A tryptophan near the end of a helix is the most distinctive residue at this site on a DUF2934 domain-containing protein from Streptomyces. Around it lie aliphatic and aromatic side chains, several arginines and a short glycine-containing loop. The binder is an antibody Fv, whose VH and VL chains are each numbered sequentially.

Target sequence: MATTPSPDRRRSADEVNQEIRALWLSAGGRLRPDERLVYEQLVTEWAEAEAEAERDTKAAADSSSPTHAA

Starting design: VH: QVQLKQSGPGLVQPSQSLSITCTVSGFSLTHYMIHWVRQSPGKGLEWLGLILIGVGTNYSPAFISRLSISEDNSKSQVFFKMNSLQADDTAIYFCARSYIFSPDDYIDYWGQGTSVTVSS VL: DIVMTQSQKFMSTTVGDRVSITCKASQNIDNYLAWYQQKPGQSPKLLIYSASNRHTGVPDRFTGSGSGTDFTLTISNMQSEDLADYFCQQDYGSGPLTFGGGTKLEIK

Predicted structure:
């Protein structure tokens, strides 16, 4: 598969989630100060990705009709 | 309405095992670490270990030889088991949570506690 | 293991007082320190995280300060509902979480 950089290399909330969980696993459930710095960046990225996903879901529901969920 | 409800108190004989179930509601177990902490008059608060669902466990070195933490996420339950109890294991045992996606990682909610007496 | 020491086991106080509870770490823990309040028969309640940040719903009269090895929880304008045990806790490095021995506030 070609690895062309997309115009937006932002990771999905799910991708960032997996990296946060991998960090916790590799750290044994407790973070050293250097790991906490990485963790803080990841959590900020995750929060931004979640907000974007929520906006995208809302936009899709608004455009497709009131009966989005079922 | 975050709740961590623990199984009732127990009287445990020396050398026996302690088992406590922590049942959670109002949050997803997959987004939190569940810690176990005990409190005794002589030793105060002692961290015992944690579990992160689908990731693993981490045990305090002082307890690792006799402690086991497991889960059944389908029932929103975390299980604590400690073997070979002695009199000085008499304490109140708590489960408590910390959020894995917060930049400010801290234990924010605690269960009601399980009072455990190890009779001599 | 990082030892957290609260040298005052008991402190006598009255409503309206300013009270300072100290906590000392056996090594540098930067700002990775939390304070908990515990009333008789209840579970601990988070007050302060990251040394100085109030948890949601905690009144302004609770202030955390310090960094490194020396930390202080200050209660200004003490209220009767503030009579409790107070514990510090470190969350530094890969070792076990450890707690201070606690400081019990009592009425004079």
């Amino acid at each position: 598969m070609a690895t062309t950089p997309s115009p937006d290399r932002r990771r999905s909330a799910d991708e960032v989630n997996q990296e946060i969980r991998a960090l916790w696993l590799s750290a044994g459930g407790r973070l050293r100060p250097d790991e906490r710095l990485v963790y803080e960046q990841l959590v900020t990225e995750w929060a931004e990705a979640e907000a974007e996903a929520e906006r995208d879901t809302k936009a899709a529901a608004d455009s497709s009709s009131p009966t989005h969920a079922a | 309405q975050v709740q961590l409800k623990q199984s009732g108190p127990g009287l445990v004989q020396p050398s026996q095992s302690l088992s406590i179930t922590c049942t959670v509601s109002g949050f997803s177990l997959t987004h939190y670490m569940i810690h176990w902490v005990r409190q005794s008059p002589g030793k105060g608060l002692e961290w015992l270990g944690l579990i992160l669902i689908g990731v693993g466990t981490n045990y305090s070195p002082a307890f690792i030889s006799r402690l086991s933490i497991s889960e059944d996420n389908s029932k929103s339950q975390v299980f604590f088991k400690m073997n070979s109890l002695q009199a000085d294991d008499t304490a109140i045992y708590f489960c408590a949570r910390s959020y894995i996606f917060s930049p400010d990682d801290y234990i924010d909610y605690w269960g009601q506690g399980t009072s455990v007496t190890v009779s001599s | 293991d990082i030892v957290m020491t609260q040298s005052q086991k008991f402190m006598s106080t009255t409503v309206g007082d300013r009270v300072s509870i100290t906590c000392k770490a056996s090594q540098n823990i930067d700002n990775y320190l939390a304070w908990y309040q515990q009333k008789p028969g209840q579970s601990p309640k988070l007050l302060i995280y990251s040394a100085s940040n109030r948890h949601t719903g905690v009144p302004d009269r609770f202030t955390g300060s310090g960094s490194g090895t020396d930390f202080t929880l200050t209660i200004s304008n003490m209220q009767s509902e503030d009579l409790a045990d107070y514990f510090c806790q470190q969350d530094y490095g890969s070792g076990p979480l450890t707690f201070g021995g606690g400081t019990k506030l009592e009425i004079k």

All structures and outcomes described here are computed, and none has been tested by experiment. Each step applies one or two swaps to the best design so far and is compared with it. At the outset, the Fv cannot be placed on the target with confidence.

## Step 1: VL G93A

VL G93A, in CDR-L3, leaves the ranking essentially unchanged. Alanine adds a methyl group and restricts the backbone, but neither version has a reliable binding mode from which to read contacts. The glycine stays.

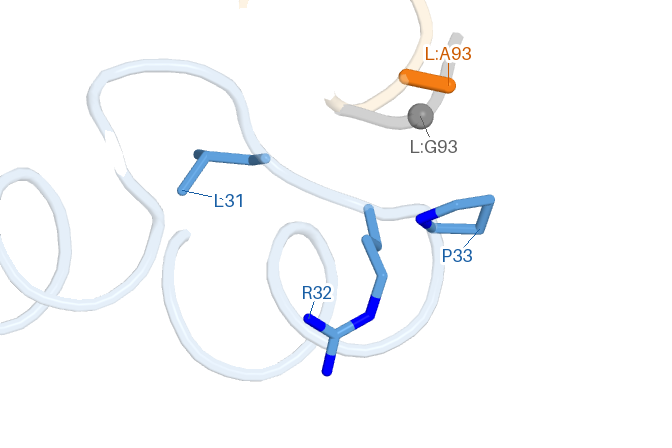
VL G93A near target L31, R32 and P33, with the old side chain in gray, the new one in orange and target residues in blue. In every panel, a dashed line is a polar contact in that particular model; the text follows the consensus of the predictions, so the two can differ.

## Step 2: VH F101Y

The predicted effect of VH F101Y, in CDR-H3, is neutral. Adding a hydroxyl to the ring leaves the placement of the Fv just as unresolved, and the phenylalanine is retained.

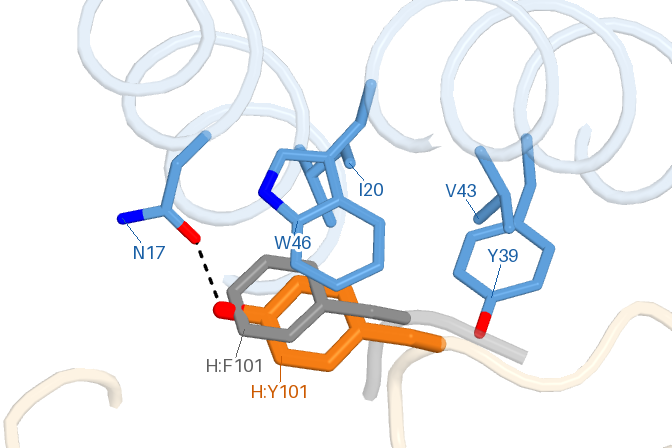
VH F101Y with target N17, I20, Y39, V43 and W46.

## Step 3: VH I100S and VH S102D

Together, VH I100S and VH S102D rank lower. CDR-H3 loses a hydrophobic side chain and gains a negative charge. With no dependable complex before or after, the loss cannot be traced to a contact or to either swap, and both are dropped.

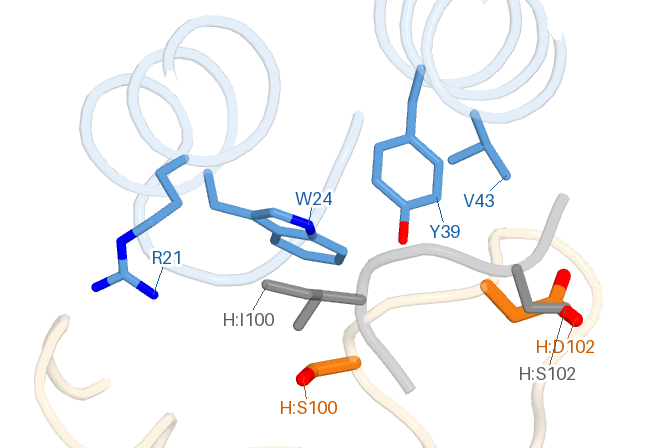
VH I100S and VH S102D with target R21, W24, Y39 and V43.

## Step 4: VH S102I and VL G95E

VH S102I combined with VL G95E is expected to reduce affinity. The pair puts a branched hydrophobe in CDR-H3 and an acid in place of a flexible CDR-L3 glycine. The binding mode remains uncertain and their separate contributions are unknown. Neither is kept.

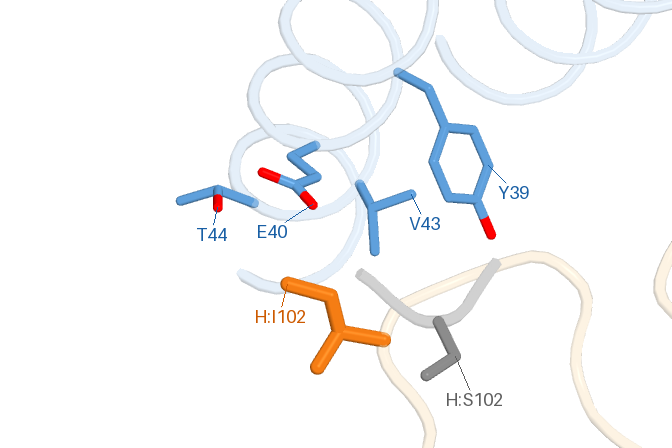
VH S102I with target Y39, E40, V43 and T44.

## Step 5: VH T30Q

With VH T30Q, in CDR-H1, the design ranks about level. The model now shows a hydrogen bond from the backbone of VH Q30 to target R21, where previously no contact could be assigned. This bond does not use the glutamine side chain and brings no clear gain, so threonine stays.

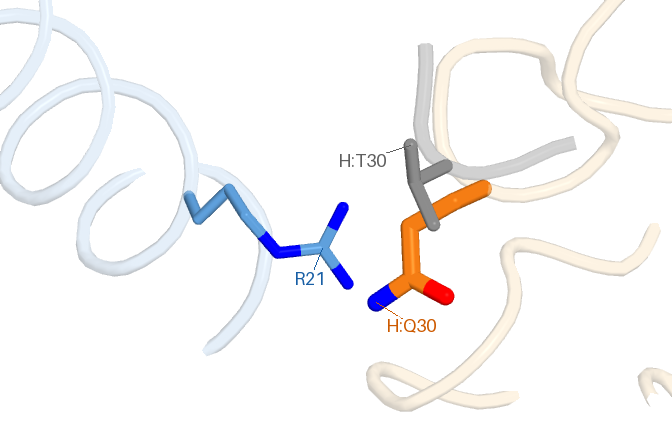
VH T30Q beside target R21.

## Step 6: VH F101L

VH F101L makes no appreciable difference to the prediction. Leucine keeps this CDR-H3 position hydrophobic while removing the ring, and the Fv is still not reliably placed. The swap is set aside, having revealed little about what the position needs.

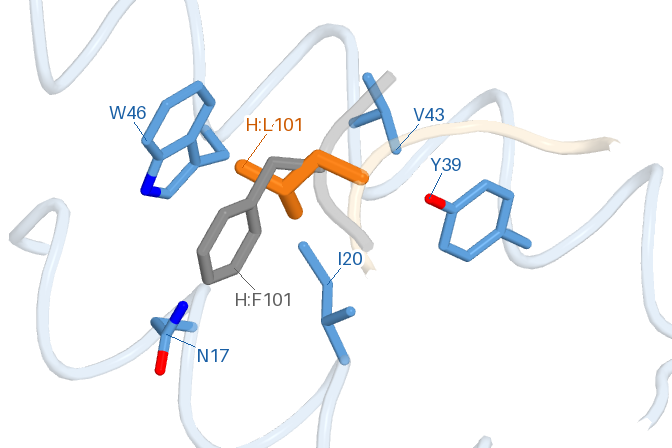
VH F101L with target N17, I20, Y39, V43 and W46.

## Step 7: VH I53V

VH I53V, in CDR-H2, has a positive predicted effect and gives the new best design so far. A defined complex emerges, with the backbone of VH V53 hydrogen bonded to target R21. Isoleucine has the same backbone groups, so this contact does not explain why removing one carbon helps.

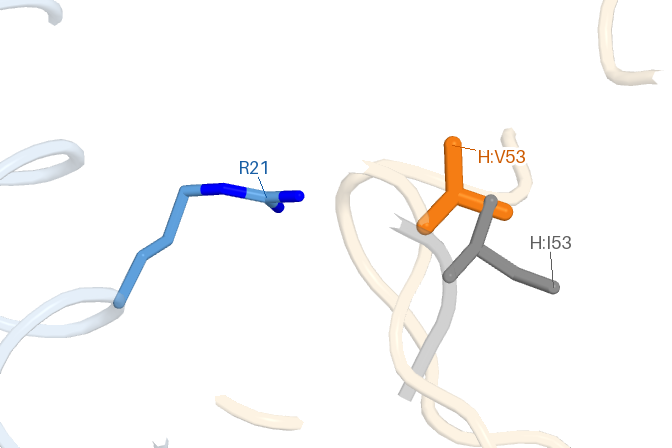
VH I53V beside target R21.

## Step 8: VL G93S

The design ranks lower with VL G93S. The backbone of VL G93 donates or accepts a hydrogen bond with target R30, whereas the serine variant has no trustworthy placement at all. Glycine may allow a CDR-L3 shape that serine disfavors, and it is retained. The neutral alanine swap in step 1 came when there was no defined complex to disturb.

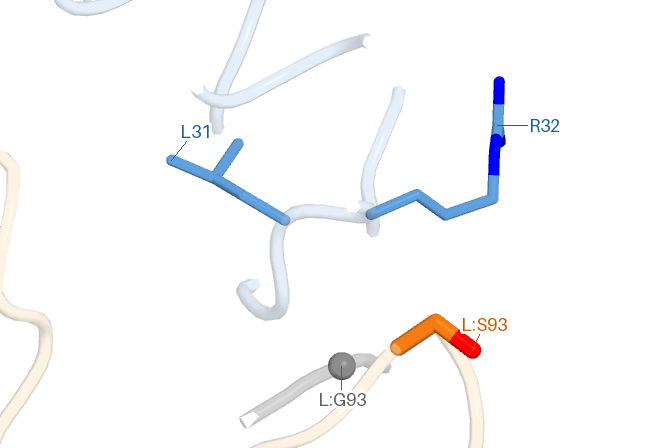
VL G93S near target L31 and R32.

## Step 9: VH I100R

VH I100R is expected to reduce affinity sharply and is discarded. In CDR-H3, VH I100 rests against target W24 and makes backbone hydrogen bonds to target W24 and Y39. With arginine, the complex is no longer defined. A long, charged side chain probably fits poorly where a compact hydrophobe meets these aromatic residues, a reading consistent with the result for the pair containing VH I100S.

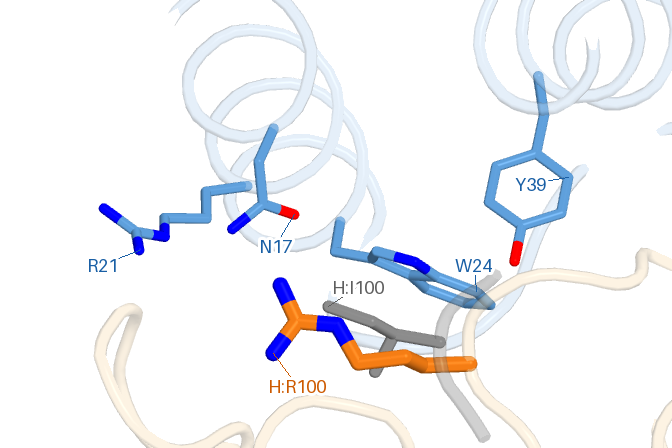
VH I100R with target N17, R21, W24 and Y39.

## Step 10: VL Y32M

For VL Y32M, in CDR-L1, the predicted effect is negligible. The tyrosine lies against target R36, while methionine finds no persistent partner. The backbone hydrogen bonds from VL G93 and VL G95 to target R30 also disappear. These VL contacts therefore seem to contribute little, and losing the VL G93 bond is unlikely to account for step 8 by itself. The swap is not adopted.

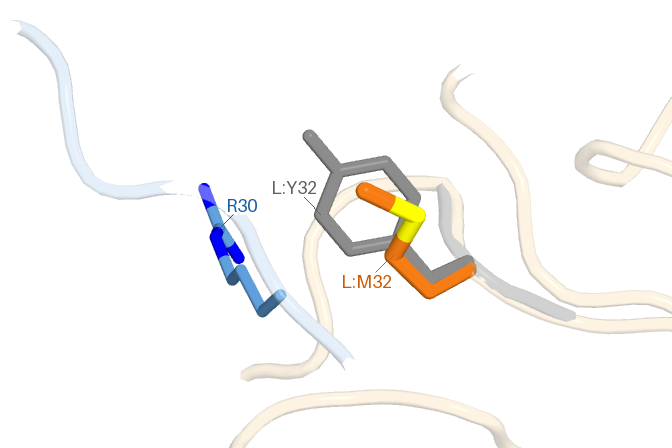
VL Y32M near target R30, with the old binder laid onto the new pose.

## Step 11: VH D105R

VH D105R, in CDR-H3, ranks far higher and becomes the best design so far. The aspartate only grazes target W24 and R36, whereas arginine lies against target W24 and G29. Its length and flat guanidinium group suit an indole ring, so a cation–π interaction may contribute.

The wider interface shifts too. VL Y32 moves from target R36 to target R30 as its packing partner, and VL Y92 gains both packing and a backbone hydrogen bond with target R30. VH N58 loses its hydrogen bond to the backbone of target G28, and VH F101 loses contact with target N17. The gain may reflect this repositioning as well as the arginine's own contacts.

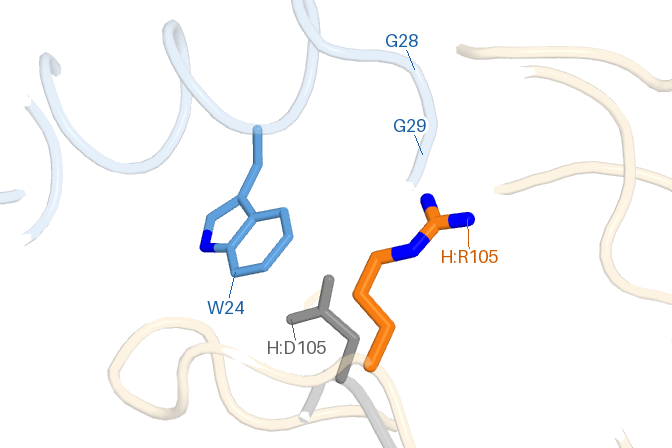
VH D105R with target W24, G28 and G29, with the old binder laid onto the new pose.

## Step 12: VH N58I and VL Y32R

Made together, VH N58I and VL Y32R are expected to enhance affinity, and both are carried forward. In CDR-H2, the asparagine only brushes target W24, L25 and G28, while isoleucine settles against target L25 and G28, a good chemical match for a leucine surface. The CDR-L1 change looks less favorable: tyrosine's packing with target R30 and hydrogen bond to target R36 give way to an arginine close to the like charge of target R36.

Elsewhere, VH F101 regains target N17, VH P103 meets target Y39, and VH R105 adds a hydrogen bond to the backbone of target G29. Better VH packing plausibly drives the gain, but neither swap is tested alone.

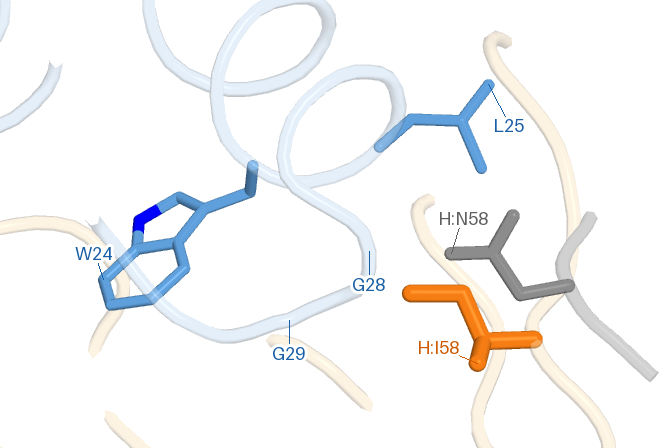
VH N58I with target W24, L25, G28 and G29.

## Step 13: VH L52F and VH V55T

The predicted effect of VH L52F with VH V55T, both in CDR-H2, is negative. Phenylalanine touches the same target residues as leucine, R21, W24 and L25. Threonine keeps valine's contact with target R21 but loses target L25. In addition, the backbone bond from VH T30 to target R21 and the contact of VH I100 with target I20 are lost. The larger ring may displace neighboring loops, although this pair alone cannot separate the two swaps. Both are dropped.

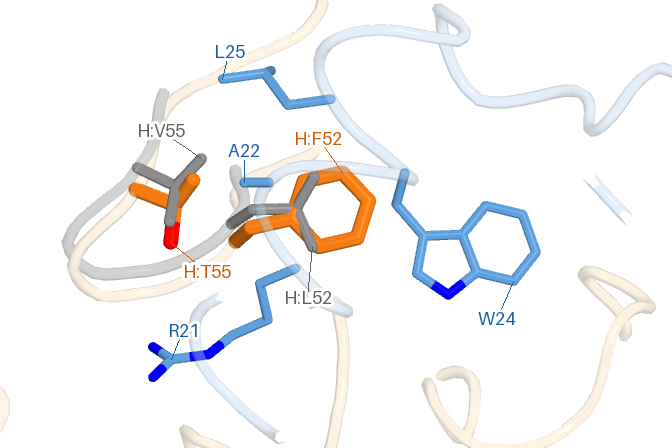
VH L52F and VH V55T with target R21, A22, W24 and L25.

## Step 14: VH V53I and VH V55T

Pairing VH V53I with VH V55T leaves the rank about where it is. VH residue 53 keeps its backbone bond to target R21, and threonine, similar in shape to valine, touches both target R21 and L25. The VH T30 backbone bond to target R21 is again lost, here without evident cost. Neither swap is taken up.

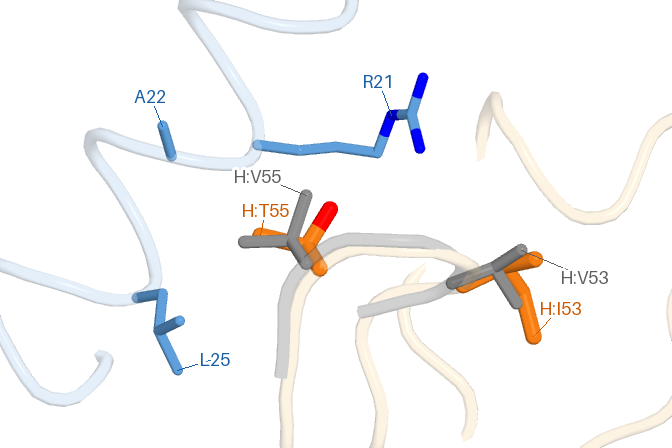
VH V53I and VH V55T with target R21, A22 and L25.

## Step 15: VH M33V

VH M33V, in CDR-H1, has a strongly negative predicted effect. Methionine reaches target W24, while valine makes no lasting contact with the target, and VH I100 also loses target I20. Both side chains are hydrophobic, so the likely difference is reach: the short, branched valine cannot cover the ring as a long, flexible methionine can. Methionine stays.

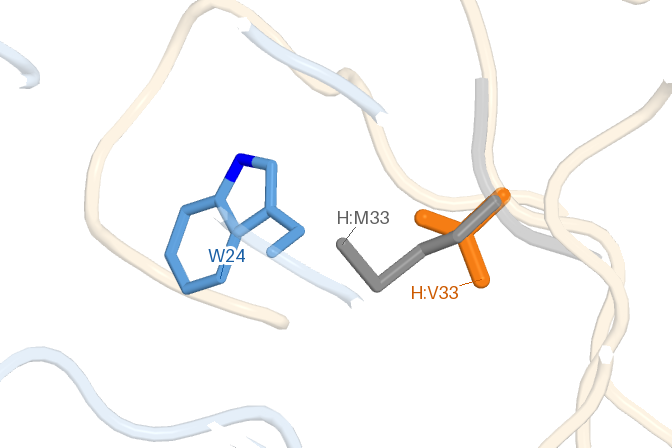
VH M33V beside target W24.

## Step 16: VH V53I

On its own, VH V53I is predicted to leave affinity much the same, and valine is retained. Both residues make the backbone hydrogen bond to target R21. The advantage of valine in step 7 thus appears to depend on context, fading once other contacts hold the Fv in place.

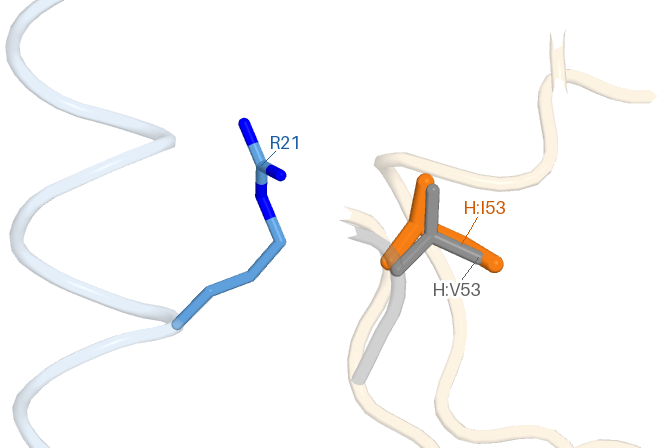
VH V53I beside target R21.

## Step 17: VH V55T

Alone, VH V55T ranks on a par with the best design so far and is not adopted. Threonine preserves the packing against target R21 and L25 and adds a hydrogen bond to target R21, with no clear benefit. Its neutrality here and in step 14 points to VH L52F, alone or in combination with it, as the source of the loss in step 13.

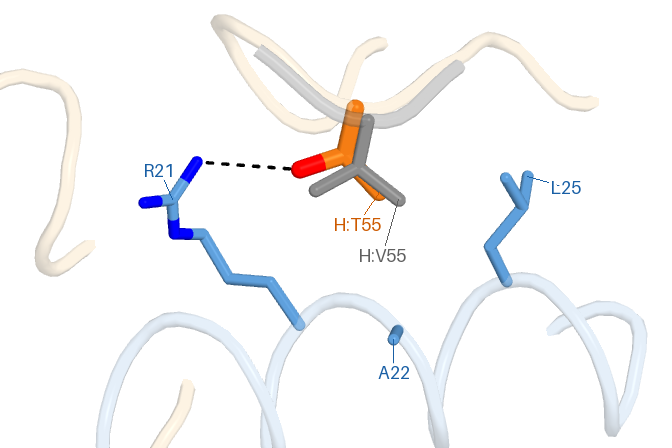
VH V55T with target R21, A22 and L25.

## The resulting design and its target

The best design overall is that of step 12, carrying VH I53V, VH N58I, VH D105R and VL Y32R. It ranks far higher than the start, and its predicted interface is of moderate confidence.

Final design: VH: QVQLKQSGPGLVQPSQSLSITCTVSGFSLTHYMIHWVRQSPGKGLEWLGLILVGVGTIYSPAFISRLSISEDNSKSQVFFKMNSLQADDTAIYFCARSYIFSPDRYIDYWGQGTSVTVSS VL: DIVMTQSQKFMSTTVGDRVSITCKASQNIDNRLAWYQQKPGQSPKLLIYSASNRHTGVPDRFTGSGSGTDFTLTISNMQSEDLADYFCQQDYGSGPLTFGGGTKLEIK

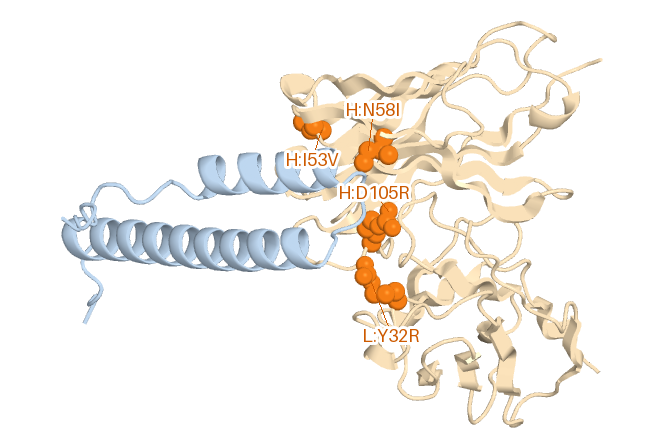
The whole final complex, with the target in pale blue, the binder in pale orange and side chains that differ from the start as orange spheres.

The predictions favor a VH-dominated interface that surrounds target W24. VH M33, VH L52 and VH R105 all lie against this residue, and the backbone of VH I100 hydrogen bonds to it. The clearest preferences are for the reach of methionine at VH 33, a hydrophobe such as isoleucine at VH 100, and arginine at VH 105, where it also bonds to the backbone of target G29.

Along the same helix, target R21 and L25 suit medium-sized, mostly aliphatic side chains: leucine at VH 52, valine or threonine at VH 55, and probably isoleucine at VH 58. Target R21 also takes backbone hydrogen bonds from VH 30 and VH 53, the latter accepting valine or isoleucine in the established interface. CDR-H3 extends the contact, with VH F101 against target N17, I20 and W46, and VH S102 and VH P103 at target Y39, though the side-chain needs of these positions are unsettled. VL contributes at the edge, through VL Y92 and VL S94 at target R30, and the charge pairing of VL R32 with target R36 looks tolerated rather than helpful.

The predictions argue against shortening VH 33 to valine, placing arginine at VH 100, replacing the glycine at VL 93 with serine and, less directly, enlarging VH 52 to an aromatic ring. Above all, they favor side chains with the length and shape to fit closely around the target's tryptophan.